Side-chain swaps in a nanobody against a Stentor ubiquitin domain protein

The target was the UBL3-like ubiquitin domain-containing protein of Stentor coeruleus, possibly a single domain of it: MISLNFIFPNTDQRIVKKYKSTDKIYQIKESLLSNLPSNINKNTIDYMRFFSMGKELSDSKTLSAYPLPDPSHPMPIHVHLLYLQTARVTPMCCDLCYIL

The starting nanobody, numbered sequentially like the target, was: QVQLVESGGGLVQAGGSLRLSCAVSGRTDLIKNVGWFRQAPGKEREFVATIHWNYGSTLYADSVKGRFTISRDTAKNMVFLQMNSLKIEDTALYYCAVQLLAVGRLPDDESSYQYWGQGTQVTVSS

The two are predicted to dock like this:
Amino acid sequence: MISLNFIFPNTDQRIVKKYKSTDKIYQIKESLLSNLPSNINKNTIDYMRFFSMGKELSDSKTLSAYPLPDPSHPMPIHVHLLYLQTARVTPMCCDLCYIL
Amino acid sequence: QVQLVESGGGLVQAGGSLRLSCAVSGRTDLIKNVGWFRQAPGKEREFVATIHWNYGSTLYADSVKGRFTISRDTAKNMVFLQMNSLKIEDTALYYCAVQLLAVGRLPDDESSYQYWGQGTQVTVSS
Repeated sequence: MISLNFIFPNTDQRIVKKYKSTDKIYQIKESLLSNLPSNINKNTIDYMRFFSMGKELSDSKTLSAYPLPDPSHPMPIHVHLLYLQTARVTPMCCDLCYIL
Repeated sequence: QVQLVESGGGLVQAGGSLRLSCAVSGRTDLIKNVGWFRQAPGKEREFVATIHWNYGSTLYADSVKGRFTISRDTAKNMVFLQMNSLKIEDTALYYCAVQLLAVGRLPDDESSYQYWGQGTQVTVSS
């Protein structure tokens, strides 16, 4: 089990969770969606990116693909959120035309 | 953790119709898009159609526009692909796939889909 420290921009909230070295990055992102900082709605996020030591973690790779700098401390993961951009509010059935 | 089971594949004559189903279970609250992809023997897997789980908006590959219709029933956790005017070129193993909220980015790229079914075979004969 490897401890990850998730660091979000614009907040000092820290989330620390343990994962298997065989867990894929997308599985860790899936897990984090249940543990976001309290002011973040998962339904407003277009996608999230994980960075460690200046490098983006690839969704298809396992956690073991990335070096653990100090096994006695949680590995810092910087979380970058890109939000859905709503160009306008459409009150009828066509709201769905702008989102994919 | 999302599981997908396809059904409805089979043998059909050219010009005929077939309806595929995809049963989705698990963390359905994390689904962004549910898509269909297909792989013919000796070819790369290609995008067919996708539907946004919450909003119902759709996107189709050019090769199937006007012939295929994707739909979903969120109450039954089902996605369907109605295939009309089938051609021999539509012969393939058809996969249902899920793109997760906040993880998958591109709706028509197989690398943006995280969970996959086992596939159902569609064979179109002359």

Every structure and binding outcome here is a prediction, with no affinity measurement behind it.

The first mutant put glutamine in place of the binder's Asp29, in CDR1, and lysine in place of Leu101, in CDR3. Asp29 had grazed the target's Lys42, and Leu101 its Leu33 and Asn43. The pair was predicted to impair binding severely, and no reliable complex emerged. Removing a negative charge and adding a positive one near the target's lysine may have been unfavorable.

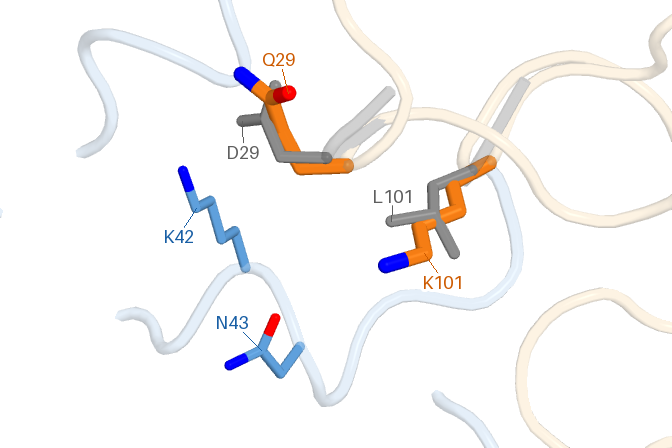
Lysine in place of Leu101 and glutamine in place of Asp29 near the target's Lys42 and Asn43, with old side chains gray, new ones orange and target residues blue. In every panel, a dashed line is a polar contact in that particular model; the text follows the consensus of the predictions, so the two can differ.

The second mutant had tyrosine in place of the binder's Leu100 and leucine in place of Val103. These CDR3 residues had rested on a target helix, Leu100 against Glu30 and Val103 against Tyr26 and Lys29. Predicted binding fell far below that of the starting design, still the running best. The pose was uncertain, perhaps because one or both larger side chains crowded the helix.

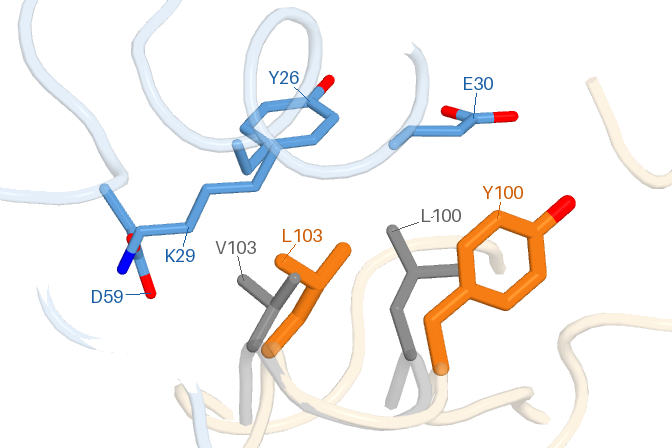
Leucine in place of Val103 and tyrosine in place of Leu100, with the target's Tyr26, Lys29 and Glu30.

Next came leucine in place of the binder's Asp29, beside the target's Lys42, and histidine in place of Arg105, a CDR3 residue that had lain against and hydrogen-bonded to the target's Tyr47. These swaps were predicted to impair binding greatly. No dependable pose was found. Histidine lacks arginine's reach, but the loss of Asp29 could also have mattered.

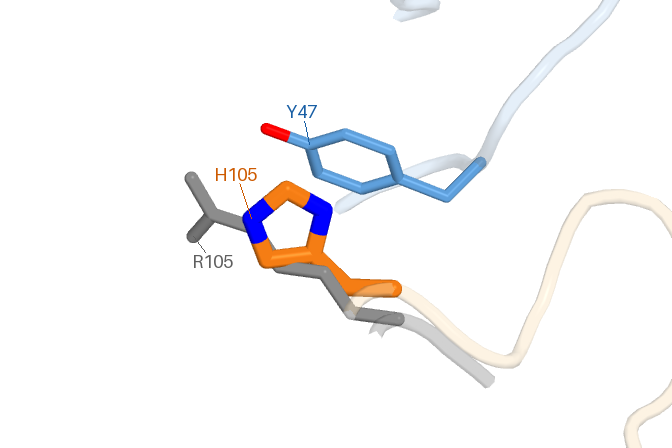
Histidine in place of Arg105, beside the target's Tyr47.

The fourth mutant carried asparagine in place of Arg27, in CDR1, and valine in place of Ala102, in CDR3. Arg27 had hydrogen-bonded to the target's Ser34, while Ala102 had nestled against its Leu33 and Ile45 and made a backbone-to-backbone hydrogen bond with Met48. The prediction was for much weaker binding, with no settled pose. Where backbones approach so closely, a branched valine may not have fitted.

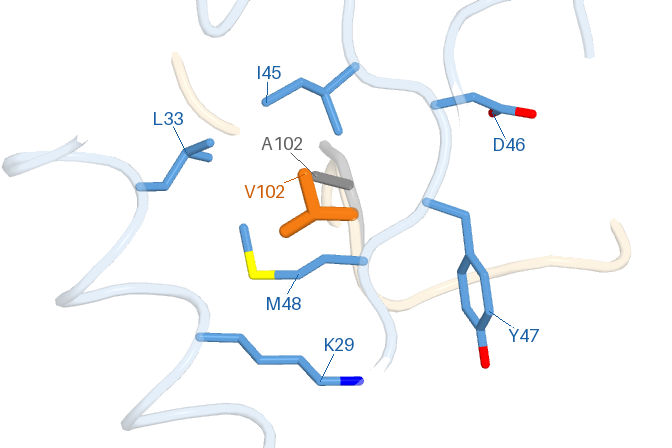
Valine in place of Ala102, among the target's Leu33, Ile45, Tyr47 and Met48.

Asparagine in place of Arg27 was then paired with histidine in place of Leu30, a CDR1 residue that had touched the target's Glu30, Leu33 and Lys42. This mutant was predicted to improve binding and became the running best. Asn27 only brushed Glu30, and Ala102 lost contact with Leu33, but His30 packed against Leu33 and Lys42 while hydrogen-bonding to Ser34 and Lys42. A ring with polar nitrogens plausibly suited this partly polar patch, although neither swap was tested alone. Since Asn27 was tolerated here, valine became the likelier culprit in the previous mutant.

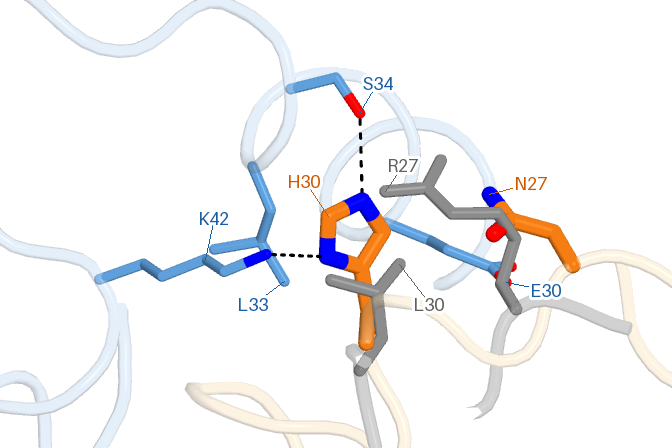
Histidine in place of Leu30 and asparagine in place of Arg27, with the target's Glu30, Leu33, Ser34 and Lys42.

The sixth mutant put phenylalanine in place of the binder's Leu101, which now leaned on the target's Lys42. The swap was predicted to impair binding sharply. Phe101 merely skimmed Leu33 and Ile45, though Ala102 regained its contact with Leu33. In this setting the ring seemed to give up the Lys42 packing without finding a good substitute.

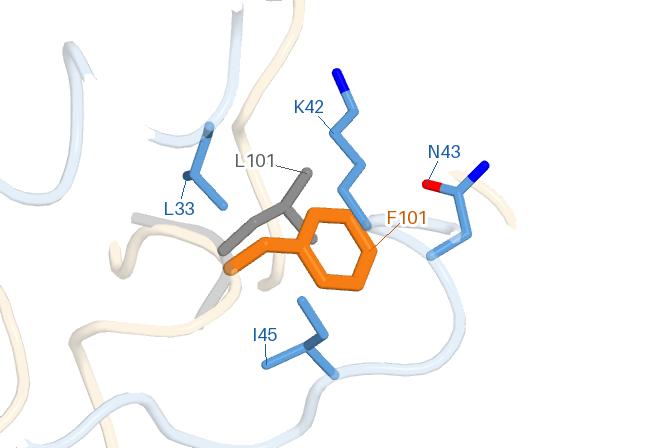
Phenylalanine in place of Leu101, near the target's Leu33, Lys42, Asn43 and Ile45.

Phenylalanine in place of Leu101 was also tried with tryptophan in place of Ala102, the binder residue lying against the target's Ile45 and Met48. Modelled binding was far poorer than for the running best, and the complex could not be placed with confidence. Tryptophan probably overfilled the alanine's site, but Phe101 had already been costly on its own.

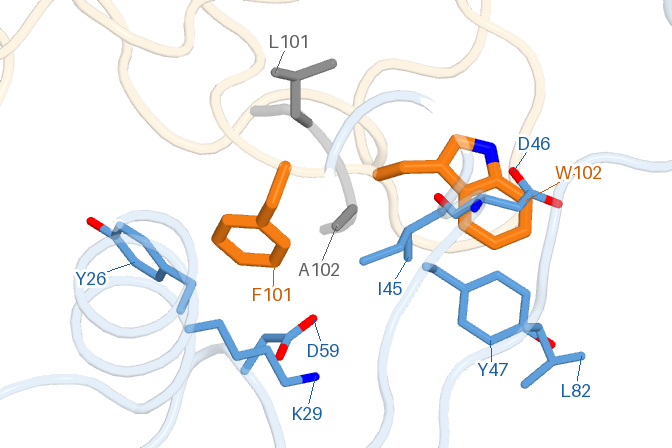
Tryptophan in place of Ala102 and phenylalanine in place of Leu101, laid onto the running best's pose near the target's Tyr26, Lys29, Ile45 and Tyr47.

The eighth mutant combined leucine in place of Ser57, in CDR2, with isoleucine in place of Arg105. Ser57 had lightly touched the target's Leu100, and Arg105 had lain along its Tyr47. Together they were predicted to impair binding heavily, leaving no trustworthy pose. Both swaps removed hydrogen-bonding groups, which may have mattered beside the target's polar atoms.

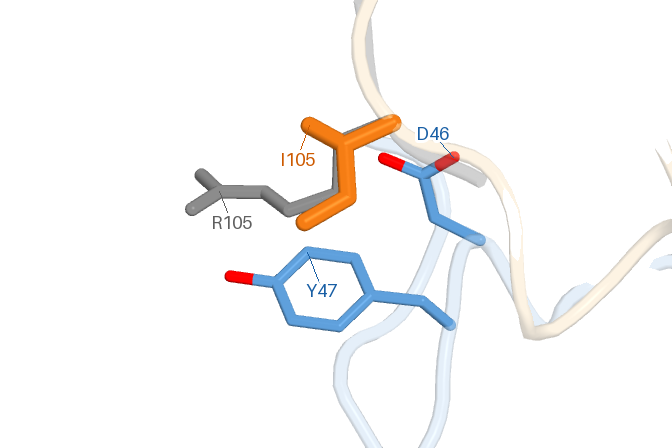
Isoleucine in place of Arg105, beside the target's Asp46 and Tyr47.

Then came tyrosine in place of Leu106, a CDR3 residue with no lasting contact with the target. This swap was predicted to improve binding and was carried into the running best. Tyr106 made no lasting contact either, so the contacts did not explain the gain.

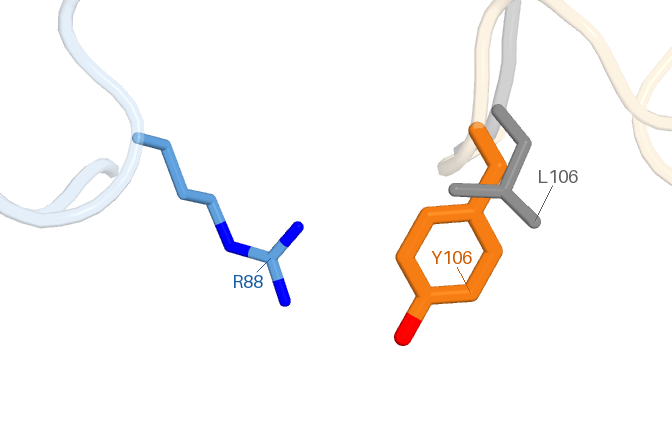
Tyrosine in place of Leu106, shown with the target's Arg88.

The tenth mutant placed arginine at two CDR3 positions, in place of Gln99 and Asp109, neither of which had consistently touched the target. Predicted binding improved, and both swaps joined the running best. Arg99 hydrogen-bonded to the backbone of the target's last residue, Leu100, while Arg109 remained out of steady contact. Arginine's length and positive charge may have suited the end of the target chain, though the credit could not be divided.

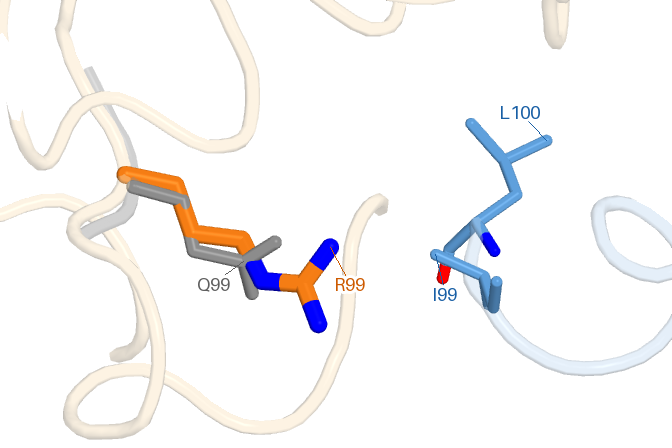
Arginine in place of Gln99, near the target's Ile99 and Leu100.

The next mutant had glycine in place of the binder's Leu100, which had been resting on the target's Glu30. This single swap was predicted to impair binding badly, and no convincing pose remained. Glycine removed the packing and probably loosened the loop. Together with the earlier tyrosine mutant, this suggested that the site favored a side chain of about leucine's size.

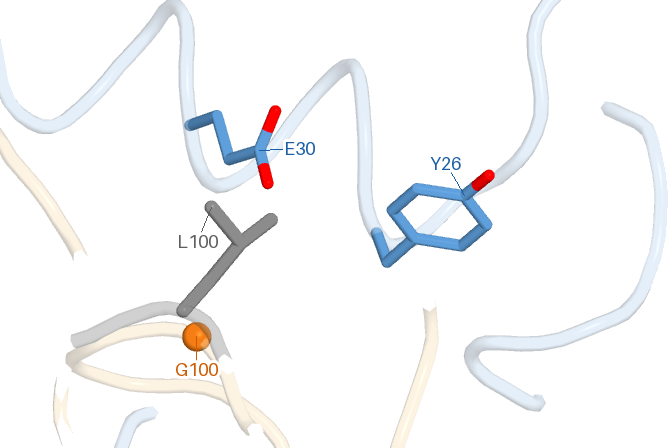
Glycine in place of Leu100, beside the target's Tyr26 and Glu30.

Isoleucine in place of the binder's Arg105 was then tested alone. In the running best, the arginine formed a salt bridge with the target's Asp46, besides packing against and hydrogen-bonding to Tyr47. A large loss of binding was predicted. Ile105 kept only the packing. The binder's Lys32 picked up Asp46 and His30 bonded to the backbone of Glu30, but Gln1, Leu101 and Ala102 lost their respective contacts with the target's Glu30, Lys42 and Ile45. Hydrophobic contact alone apparently could not replace arginine's charge and reach.

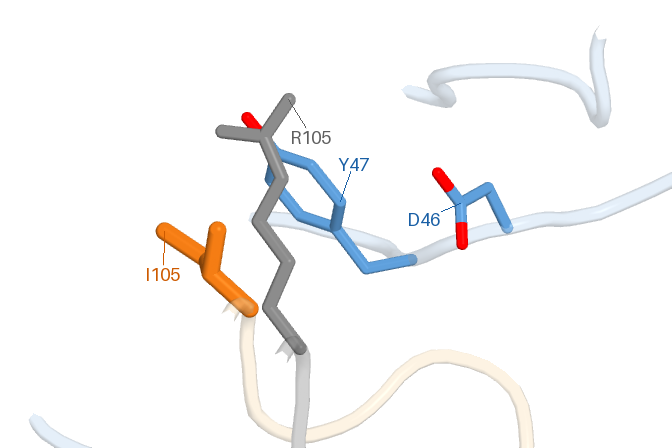
Isoleucine in place of Arg105, with the target's Asp46 and Tyr47.

The thirteenth mutant put asparagine in place of that same Arg105 and lysine in place of Tyr115, a CDR3 residue that had packed against the target's Tyr26 and Glu30 and hydrogen-bonded to Glu30. The combination was predicted to impair binding drastically. The pose became unreliable. Asparagine was likely too short and lacked the charge for Asp46, while lysine gave up an aromatic face, and either loss might have sufficed.

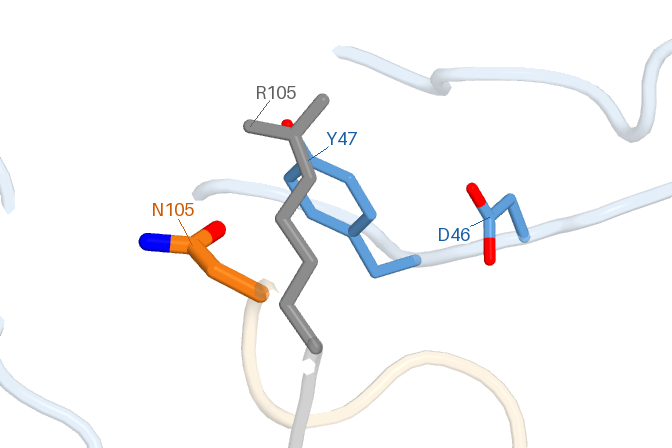
Asparagine in place of Arg105, near the target's Asp46 and Tyr47.

Another mutant had phenylalanine in place of the binder's Ser57, which grazed the target's Leu100, and alanine in place of Leu101, which leaned on its Lys42. Binding was predicted to be far weaker. Phe57 did pack against the target's Leu100, and Ala102 touched Leu33 again, but Ala101 only brushed Leu33, and Gln1 lost its backbone hydrogen bond to Glu30. The added packing seemingly did not repay what was lost elsewhere.

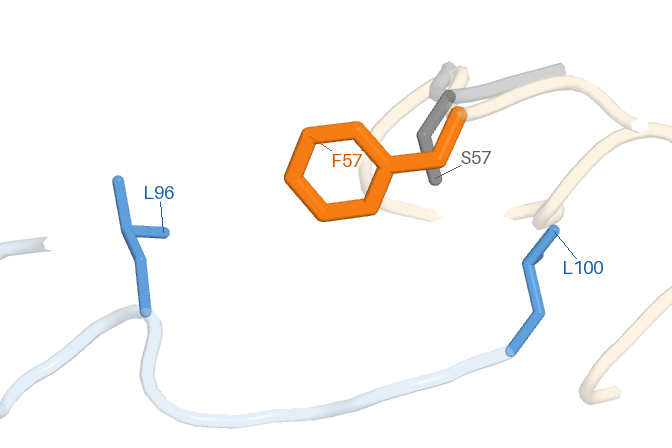
Phenylalanine in place of Ser57, with the target's Leu96 and Leu100.

The fifteenth mutant joined asparagine in place of His52, in CDR2, with phenylalanine in place of Leu101. His52 had made only glancing contact with the target's Ile99 and Leu100, while Leu101 lay against Lys42. The pair was predicted to improve binding and became the running best. Asn52 packed against Ile99 and hydrogen-bonded to its backbone, Phe101 rested on Lys42 and Asn43, and the binder's Lys32 gained a hydrogen bond to the backbone of the target's Leu100. The compact amide may have let the target's tail settle closer. Phe101 had been harmful earlier, so its fit probably depended on Asn52 or on the swaps kept in between.

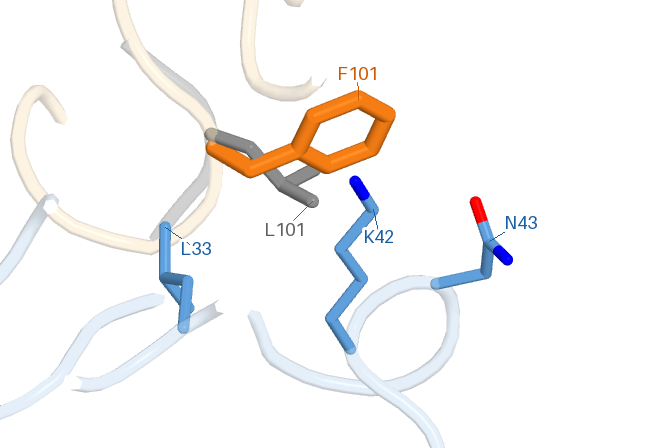
Phenylalanine in place of Leu101, with the target's Leu33, Lys42 and Asn43.

The sixteenth mutant put glycine in place of the binder's Ala102, which met the target's Ile45 and Met48, and serine in place of Val103, which met its Tyr26 and Lys29. These swaps were predicted to impair binding profoundly, and no clear pose survived. Trimming both side chains probably removed hydrophobic packing and left the loop less able to hold its backbone bond to Met48.

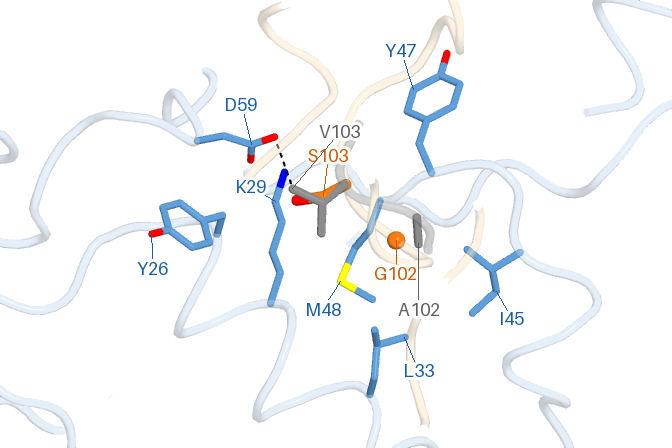
Glycine in place of Ala102 and serine in place of Val103, among the target's Tyr26, Lys29, Ile45 and Met48.

The best design overall was therefore the fifteenth mutant, carrying Asn27, His30, Asn52, Arg99, Phe101, Tyr106 and Arg109. It had a confidently modelled interface and was predicted to bind far better than the starting nanobody. Its sequence was: QVQLVESGGGLVQAGGSLRLSCAVSGNTDHIKNVGWFRQAPGKEREFVATINWNYGSTLYADSVKGRFTISRDTAKNMVFLQMNSLKIEDTALYYCAVRLFAVGRYPDRESSYQYWGQGTQVTVSS

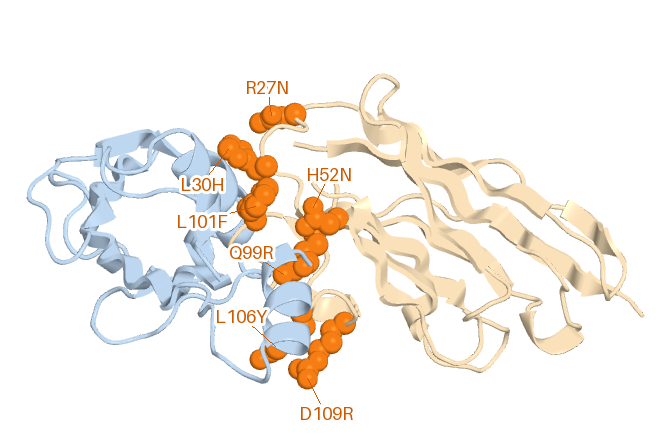
The whole final complex, with the target pale blue, the binder pale orange and side chains that differ from the start as orange spheres.

Against this target, the predictions favored a closely fitted CDR3. That meant the binder's Leu100 on the target's Glu30, a small Ala102 against Ile45 with its backbone bonded to Met48, Val103 on Tyr26 and Lys29, and an aromatic Tyr115 on Tyr26 and Glu30. Position 105 called for a long, positive arginine to meet the target's Asp46 and Tyr47. Position 101 did best when it packed against the target's Lys42, which phenylalanine achieved only in the later design.

Around that core, the predictions favored polar side chains that could hydrogen-bond. The binder's His30 served the target's Ser34 and Lys42, while Lys32, Asn52, Ser57 and Arg99 engaged the backbone of the target's terminal Ile99 and Leu100. Tyr106 also helped, for no visible reason. The changes to avoid were enlarging or shrinking binder residues 100, 102 and 103, replacing Arg105, Asp29 or Tyr115, and making position 57 bulky and hydrophobic. Among these, only glycine at 100 and isoleucine at 105 were tested alone, so the other warnings were less certain.